Substitutions in an antibody Fv against a RelE/ParE family toxin

The target is a type II toxin-antitoxin system RelE/ParE family toxin from Pseudonocardiaceae: MTYSVKVLRPARKVLEKLARAQPKHAEAIEDAIEDLAEEPRPRCGKPLTGVPGVWRIRVGGYRVCYTINDGELLVLVVTISTRDDVYQMLRRYLGQ

The starting Fv, numbered sequentially along its heavy (H:) and light (L:) chains, is: VH: QVQLQQSGSELVRPGASVKLSCKASGYTFTRYYMHWVKQRPGQGLEWIGTIHPRLGATYYDEKFKNKATLTVDTSSSTAFMQLSSLTSEDSAVYFCTRQHVFGPPINDKGYWGQGTLVTVSA VL: QAVVTQESALTTSPGETVTLTCRSSTGAVTTGYDANWVQEKPDHFFTGLIGDTSDRYPGVPARFSGSLIGHKAALTITGAQTEDESVYFCALYHNPRFVFGGGTKLTVL

Predicted structure:
Amino acid sequence: MTYSVKVLRPARKVLEKLARAQPKHAEAIEDAIEDLAEEPRPRCGKPLTGVPGVWRIRVGGYRVCYTINDGELLVLVVTISTRDDVYQMLRRYLGQ
Amino acid sequence: QVQLQQSGSELVRPGASVKLSCKASGYTFTRYYMHWVKQRPGQGLEWIGTIHPRLGATYYDEKFKNKATLTVDTSSSTAFMQLSSLTSEDSAVYFCTRQHVFGPPINDKGYWGQGTLVTVSA
Amino acid sequence: QAVVTQESALTTSPGETVTLTCRSSTGAVTTGYDANWVQEKPDHFFTGLIGDTSDRYPGVPARFSGSLIGHKAALTITGAQTEDESVYFCALYHNPRFVFGGGTKLTVL
């Protein structure tokens, strides 16, 4: 089954900024996000420790964190960040 | 700059098939869903289906699953819709329209093709 | 399956604020829906106005805004102008489908 992919505004802003500064790196991240439509649980991804319901994949120095809703066939990209602040950003988004 | 140029009007007989095209220019074709929409005179819009140009994934409205087939040719930046087993109910104007695969508004404007008239007549 | 319902027609005057609504037959329009608004001008000229419920496309006048009001998606025109006389379609996206409303004909007198 093919999943619909949606990128939330905070993550979209990161992609827009990165596309201007490092277009090849942004392209790789975008391709990886789109590939989640065909396989939301890739071998290179894993559940994010300590944040239930959140998965992540790595693309270069960036982590792409997303949720999977199998009932609606939806992948929701919540954050795109370097490793150091990902947990703080996710807690703020999830209301924790 | 961004253009969605659709193929010309079609006059076809019942039972035949037709393949409509939508040629995109001025943007990265593989980053935008292509949607197809039907409009009959005096009626509203009907979504037919959507194709992801990079991944090839297709989505159809239930009414069109056995009527429409969506494909793309990424080398020519062209989307296609084949309509099969045509009847008078298929006489309409058909539009293509794009949407960024991550959702608007990632530097986008709502662009529509000019429409293709299909007339099914004996 | 879902039916999207819009007002069939609304009349307003230049300078007035008018709100068009978009309701789903399957329940409240919530944050799980991505509401889109499209304007049709004569001769099948379609222009997207709003996506993702409230995101105005670049180049769309600031008088157009999208929101959720109660259980409906809403398009508000603040200070309507005579060129805003058009048919406005709502399209609701619910994974992975669009469903269009029947359109609202807006008359500006």

All structures and binding outcomes here are computer predictions, not measurements.

What does H:F102L, in CDR-H3, do to the starting design? It is predicted to bind better and becomes the baseline. The phenylalanine lies against the target's V7, L15, E30, I33 and E34 (unprefixed residues always belong to the target). Leucine keeps all of these except L15. Elsewhere, H:A57 leaves T2, while L:T31 gains a backbone hydrogen bond to K6 and L:H94 meets S4. A smaller hydrophobic side chain may let the Fv settle closer to this strand.

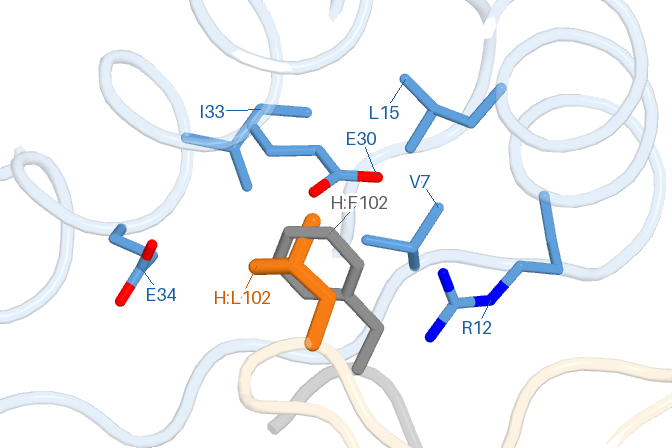
H:F102L among target V7, L15, E30, I33 and E34, with the old side chain gray, the new one orange and target residues blue. Dashes in these pictures mark polar contacts in a single prediction; the description keeps to bonds found in a majority of the models.

What happens with H:L102I at the same position? Predicted binding is about the same, so leucine stays. Isoleucine, which branches closer to the backbone, holds V7, E30 and I33 but misses E34. A new salt bridge between L:D52 and K6 may offset that loss.

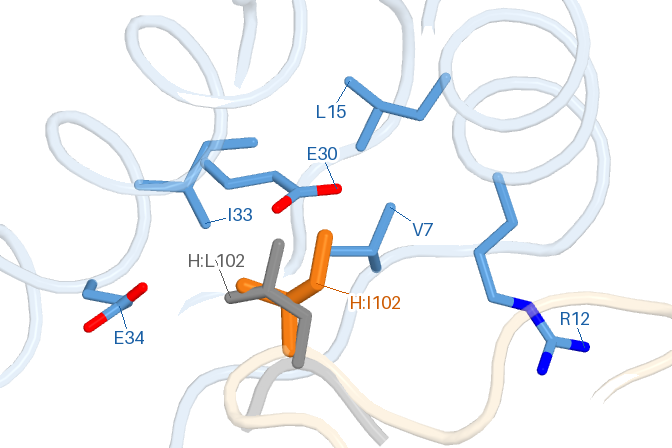
H:L102I with target V7, E30, I33 and E34.

How does H:P104I, further along CDR-H3, fare? This design is predicted to bind better, and the substitution is carried forward. Proline only grazes R12, whereas isoleucine rests against R12, L15 and E16. H:I106 also reaches R9, and H:R54 leans on D31. The larger side chain probably helps by covering L15 and the nonpolar stems of its charged neighbors on the helix.

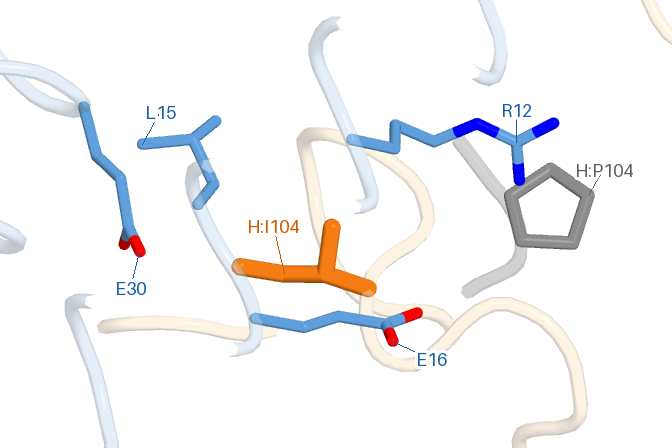
H:P104I near target R12, L15 and E16, with the old binder laid onto the new pose.

What is the effect of H:L55F in CDR-H2? The Fv is predicted to bind worse, and leucine remains. Leucine just brushes D35, and phenylalanine makes equally scant contact with E34. Although L:D52 pairs with K6, H:R54 no longer rests against D31. The ring seems to gain little on this acidic surface and may disturb its neighbor.

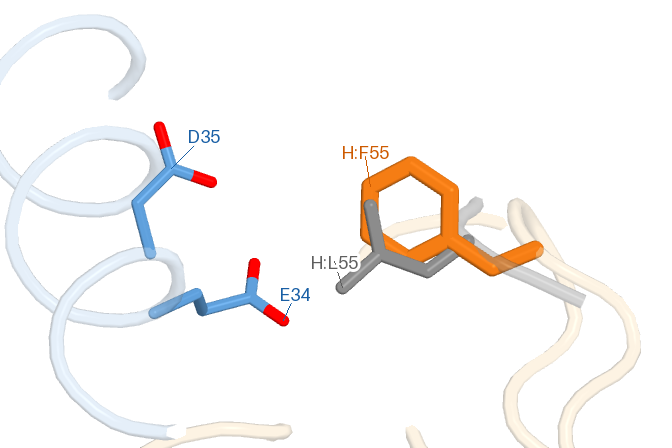
H:L55F beside target E34 and D35.

How does H:L102I do now that the baseline carries H:I104? Here it is predicted to bind worse and is set aside. Isoleucine again misses E34. Despite some new contacts, including H:H100 with E30, H:G103 loses its backbone hydrogen bond to R12 and H:P105 leaves E16. A substitution tolerated earlier can evidently carry a cost once a neighbor changes, perhaps because the loop now fits more snugly.

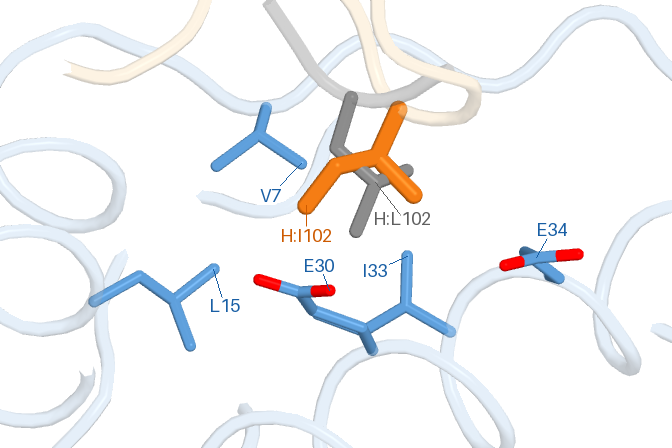
H:L102I in the H:I104 background, with target V7, L15, E30, I33 and E34.

What comes of restoring the original residue with H:L102F? The result is predicted to bind far worse, so the baseline stands. Phenylalanine keeps leucine's partners, regains L15 and adds a hydrogen bond between its backbone and that of V7. However, H:I104 comes away from L15 and E16, and H:G103 loses its bond to R12. The ring appears to compete with H:I104 for space, gaining contacts at the expense of the rest of the loop.

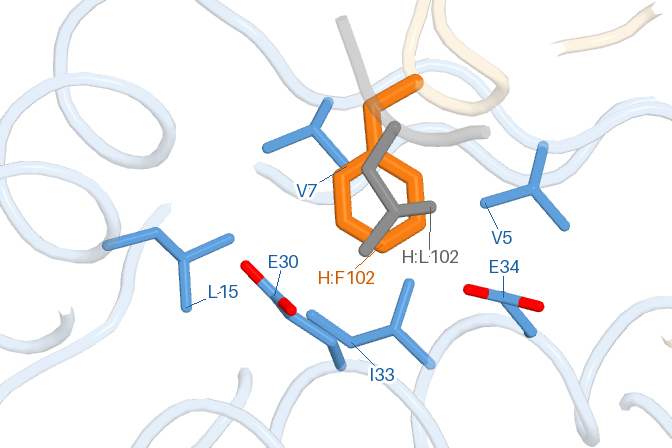
H:L102F with target V5, V7, L15, E30, I33 and E34.

What does L:G32R in CDR-L1 change? Predicted binding hardly moves, and glycine is kept. Glycine skims K6 and L74, while arginine forms a salt bridge with E72. H:R31 presses closer to E30, but L:T31 slips off L76. An ion pair at the edge of the interface may be worth little because water competes for both charges.

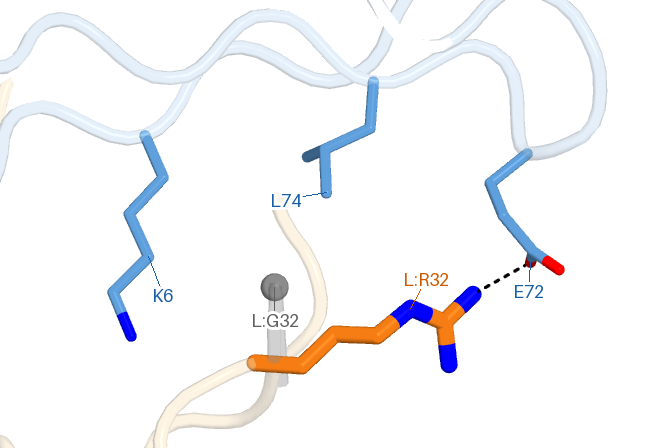
L:G32R near target K6, E72 and L74.

How does H:R54K in CDR-H2 compare with the baseline? It is predicted to bind worse and is dropped. Arginine forms salt bridges with D31, E34 and D35, but lysine manages only a glancing contact with D31. CDR-H3 also loses some of its hold on R12 and E16. Positive charge alone seems insufficient, as arginine's broad guanidinium group can span carboxylates that lysine's shorter reach and compact tip cannot.

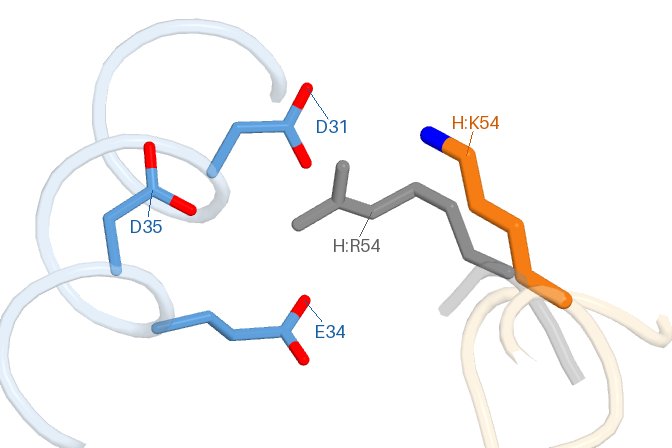
H:R54K facing target D31, E34 and D35.

What follows from H:R31F in CDR-H1? This variant is predicted to bind far worse, and arginine stays. Salt bridges with E30, D31 and E34 give way to a contact between the ring and E27. Further off, H:G103 loses its bond to R12 and H:I104 leaves L15. Removing a positive partner from this acidic helix face probably loosens the heavy chain's hold more widely.

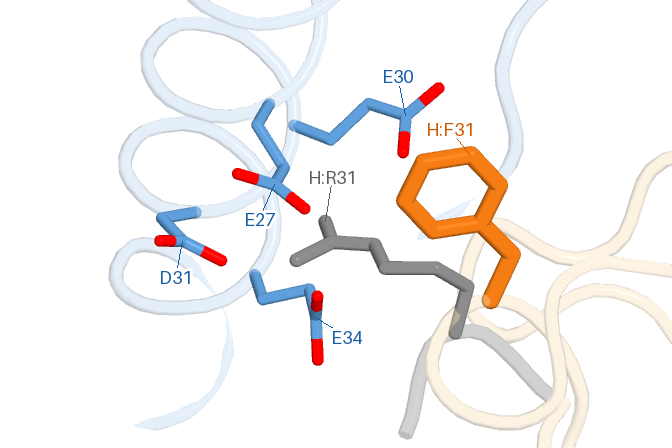
H:R31F with target E27, E30, D31 and E34.

Where does L:D34N, in CDR-L1, leave the design? It is predicted to bind worse, so aspartate is retained. The salt bridge with K6 fades to a faint contact, and nothing else shifts notably. Since asparagine is almost the same size and shape, the negative charge is very likely what matters.

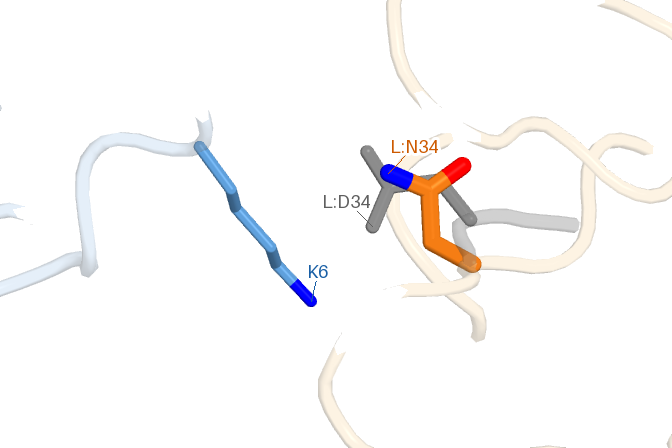
L:D34N next to target K6.

What does H:L102A do in CDR-H3? The design is predicted to bind far worse, and the baseline is unchanged. Alanine scarcely reaches V7 and gives up E30, I33 and E34. The loop's backbone hydrogen bonds from H:G103 to R12 and from H:I106 to E16 go too. The site appears to need filling, with leucine matching its size and shape better than alanine, isoleucine or phenylalanine in this background.

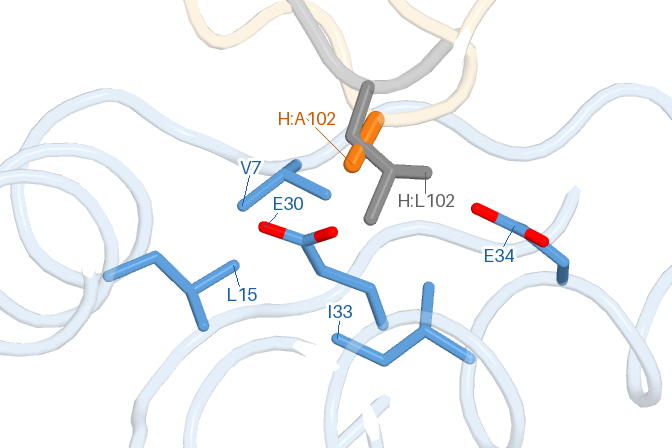
H:L102A with target V7, L15, E30, I33 and E34.

How does L:G32Q in CDR-L1 turn out? It is predicted to bind about as well as the baseline and is not adopted. Glycine's faint contacts with K6 and L74 vanish, glutamine finds no lasting partner, and L:T31 again leaves L76. Together with the arginine result, this suggests a tolerant position that contributes little.

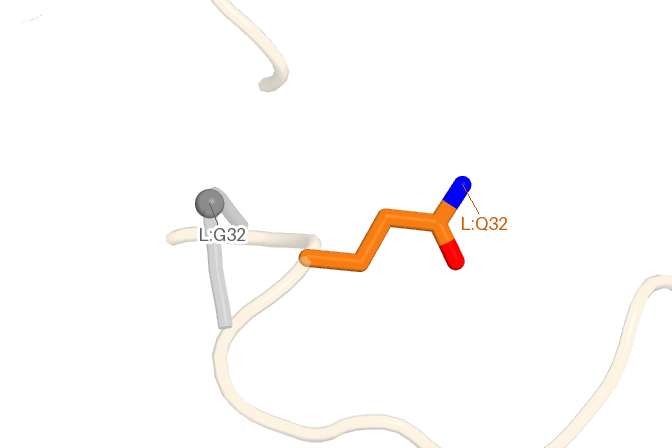
L:G32Q, with the old binder laid onto the new pose and no target residue close enough to draw.

What is the outcome of H:G103T in CDR-H3? The Fv is predicted to bind worse, so glycine stays. Its backbone hydrogen bond to R12 dwindles to a light touch from threonine. H:I106 leaves R9, and new contacts from L:D52 and L:D55 to R12 do not make up the difference. The loop may need glycine's small size or its freedom to adopt unusual backbone angles.

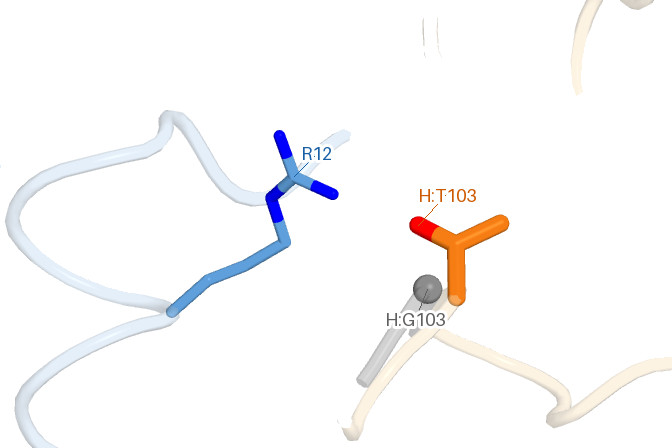
H:G103T beside target R12.

What about L:N95D in CDR-L3? This step is predicted to bind worse and is not carried forward. Asparagine hydrogen-bonds to the backbone of V5, and its own backbone bonds to S4. Aspartate makes no stable contact, and neighboring L:H94 also lets go of S4. A plausible reason is that the amide can donate a hydrogen bond to the strand, which a carboxylate cannot.

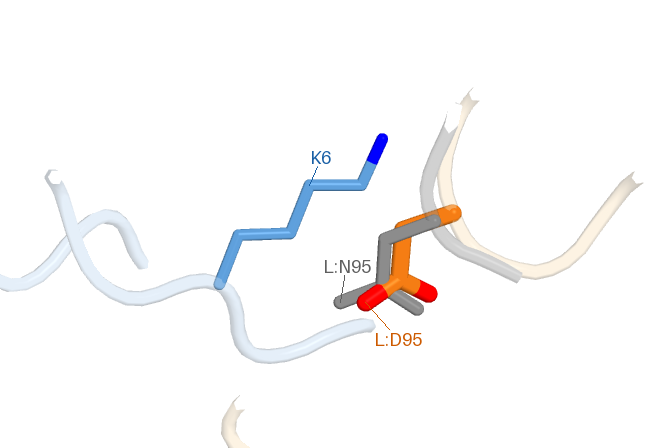
L:N95D near target K6, with the old binder laid onto the new pose.

How does the design respond to H:G103I in CDR-H3? It is predicted to bind far worse, and the baseline holds. The backbone hydrogen bond to R12 survives, so losing that bond cannot be the whole explanation at this position. H:I104 leaves E16 and H:I106 leaves R9, while L:D52 gains contacts with K6 and R9. The added bulk probably shifts the loop on the helix.

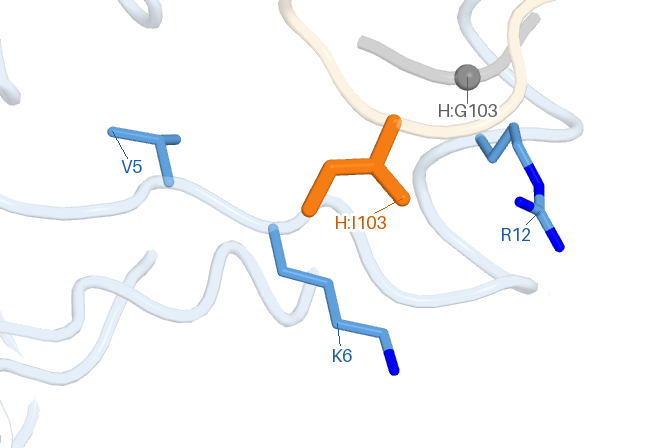
H:G103I with target V5, K6 and R12.

And what does H:G103K do at that position? It too is predicted to bind far worse and is discarded. Lysine replaces the bond to R12 with marginal contact, H:P105 leaves E16, and H:I106 leaves R9 and R12. Repulsion from R12 may contribute, but polar, hydrophobic and charged replacements all pull H:I106 off R9, which points to little room for a side chain.

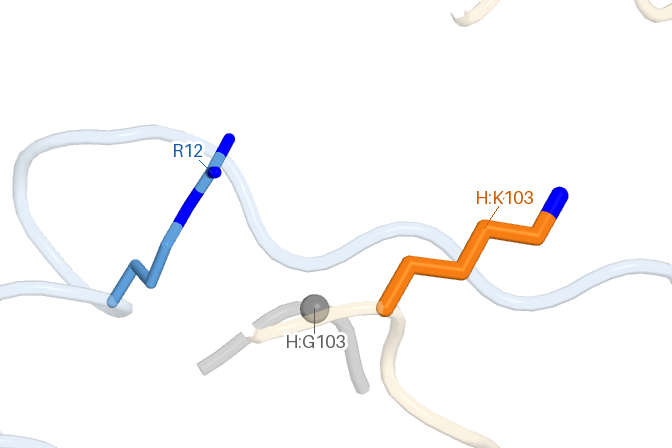
H:G103K beside target R12.

What results from L:H94G in CDR-L3? The design is predicted to bind better and becomes the baseline. Histidine sits against S4, which glycine hardly reaches. L:N95 loses its backbone bond to S4, and L:T31 leaves L76. The gains are in the heavy chain: H:R54 and H:Y59 hydrogen-bond to the backbones of D31 and Y3, respectively, and H:L55 meets E38. Local contacts do not explain the improvement, though removing the ring may let CDR-H2 seat more closely.

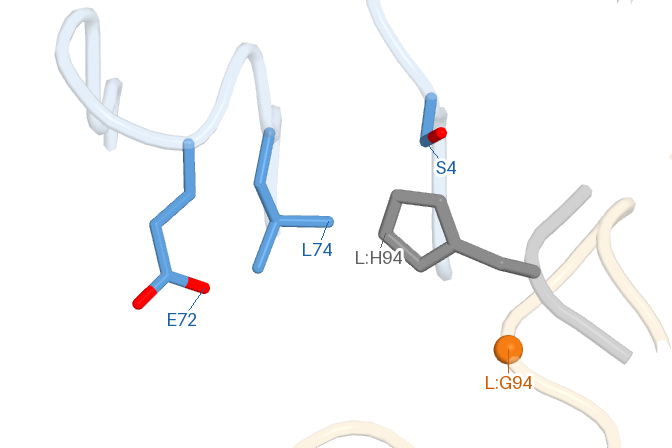
L:H94G with target S4, E72 and L74.

What does H:A57G in CDR-H2 do to this baseline? It is predicted to bind worse, so alanine is kept. Alanine lightly touches T2 and E38, whereas glycine has no persistent contact, and H:L55 loses E38 as well. The methyl group may help steady the loop, which glycine would leave more flexible.

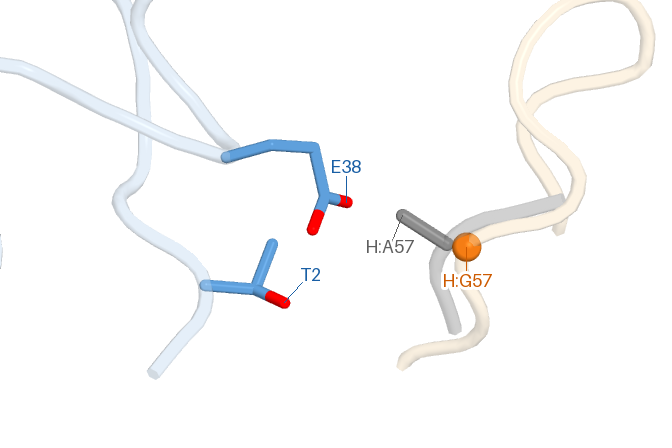
H:A57G near target T2 and E38.

The best design overall carries H:F102L/H:P104I/L:H94G and, with a confidently modelled interface, is predicted to bind far better than the start: VH: QVQLQQSGSELVRPGASVKLSCKASGYTFTRYYMHWVKQRPGQGLEWIGTIHPRLGATYYDEKFKNKATLTVDTSSSTAFMQLSSLTSEDSAVYFCTRQHVLGIPINDKGYWGQGTLVTVSA VL: QAVVTQESALTTSPGETVTLTCRSSTGAVTTGYDANWVQEKPDHFFTGLIGDTSDRYPGVPARFSGSLIGHKAALTITGAQTEDESVYFCALYGNPRFVFGGGTKLTVL

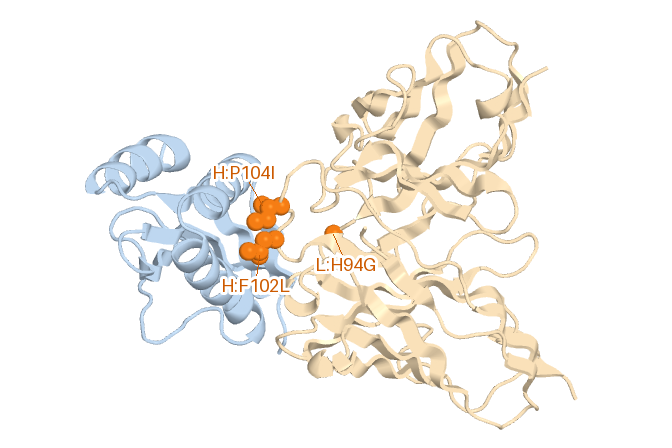
The whole final complex, with the target pale blue, the binder pale orange and the side chains that differ from the start as orange spheres.

What does this target want from a binder? The predictions favor a closely fitted hydrophobic CDR-H3. H:L102 fills the site bounded by V7, E30, I33 and E34, H:G103 lets the backbone approach R12, and H:I104 covers R12, L15 and E16. H:P105 and H:I106 extend the contact along that helix, though neither is varied here.

Around this core, the predictions favor complementary charges: arginines at H:31 and H:54 for the acidic patch of E30, D31, E34 and D35, and aspartate at L:34 for K6. L:D52 and L:D55, also not varied, meet the basic R9 and R12 region. Near the target's N-terminus, the preferred residues are asparagine at L:95 to bond with V5, glycine at L:94 and alanine at H:57, while L:32 is tolerant.

The predictions argue against replacing H:G103, overfilling or underfilling H:102, placing phenylalanine at H:55, and giving up the established salt bridges, even by exchanging H:R54 for lysine.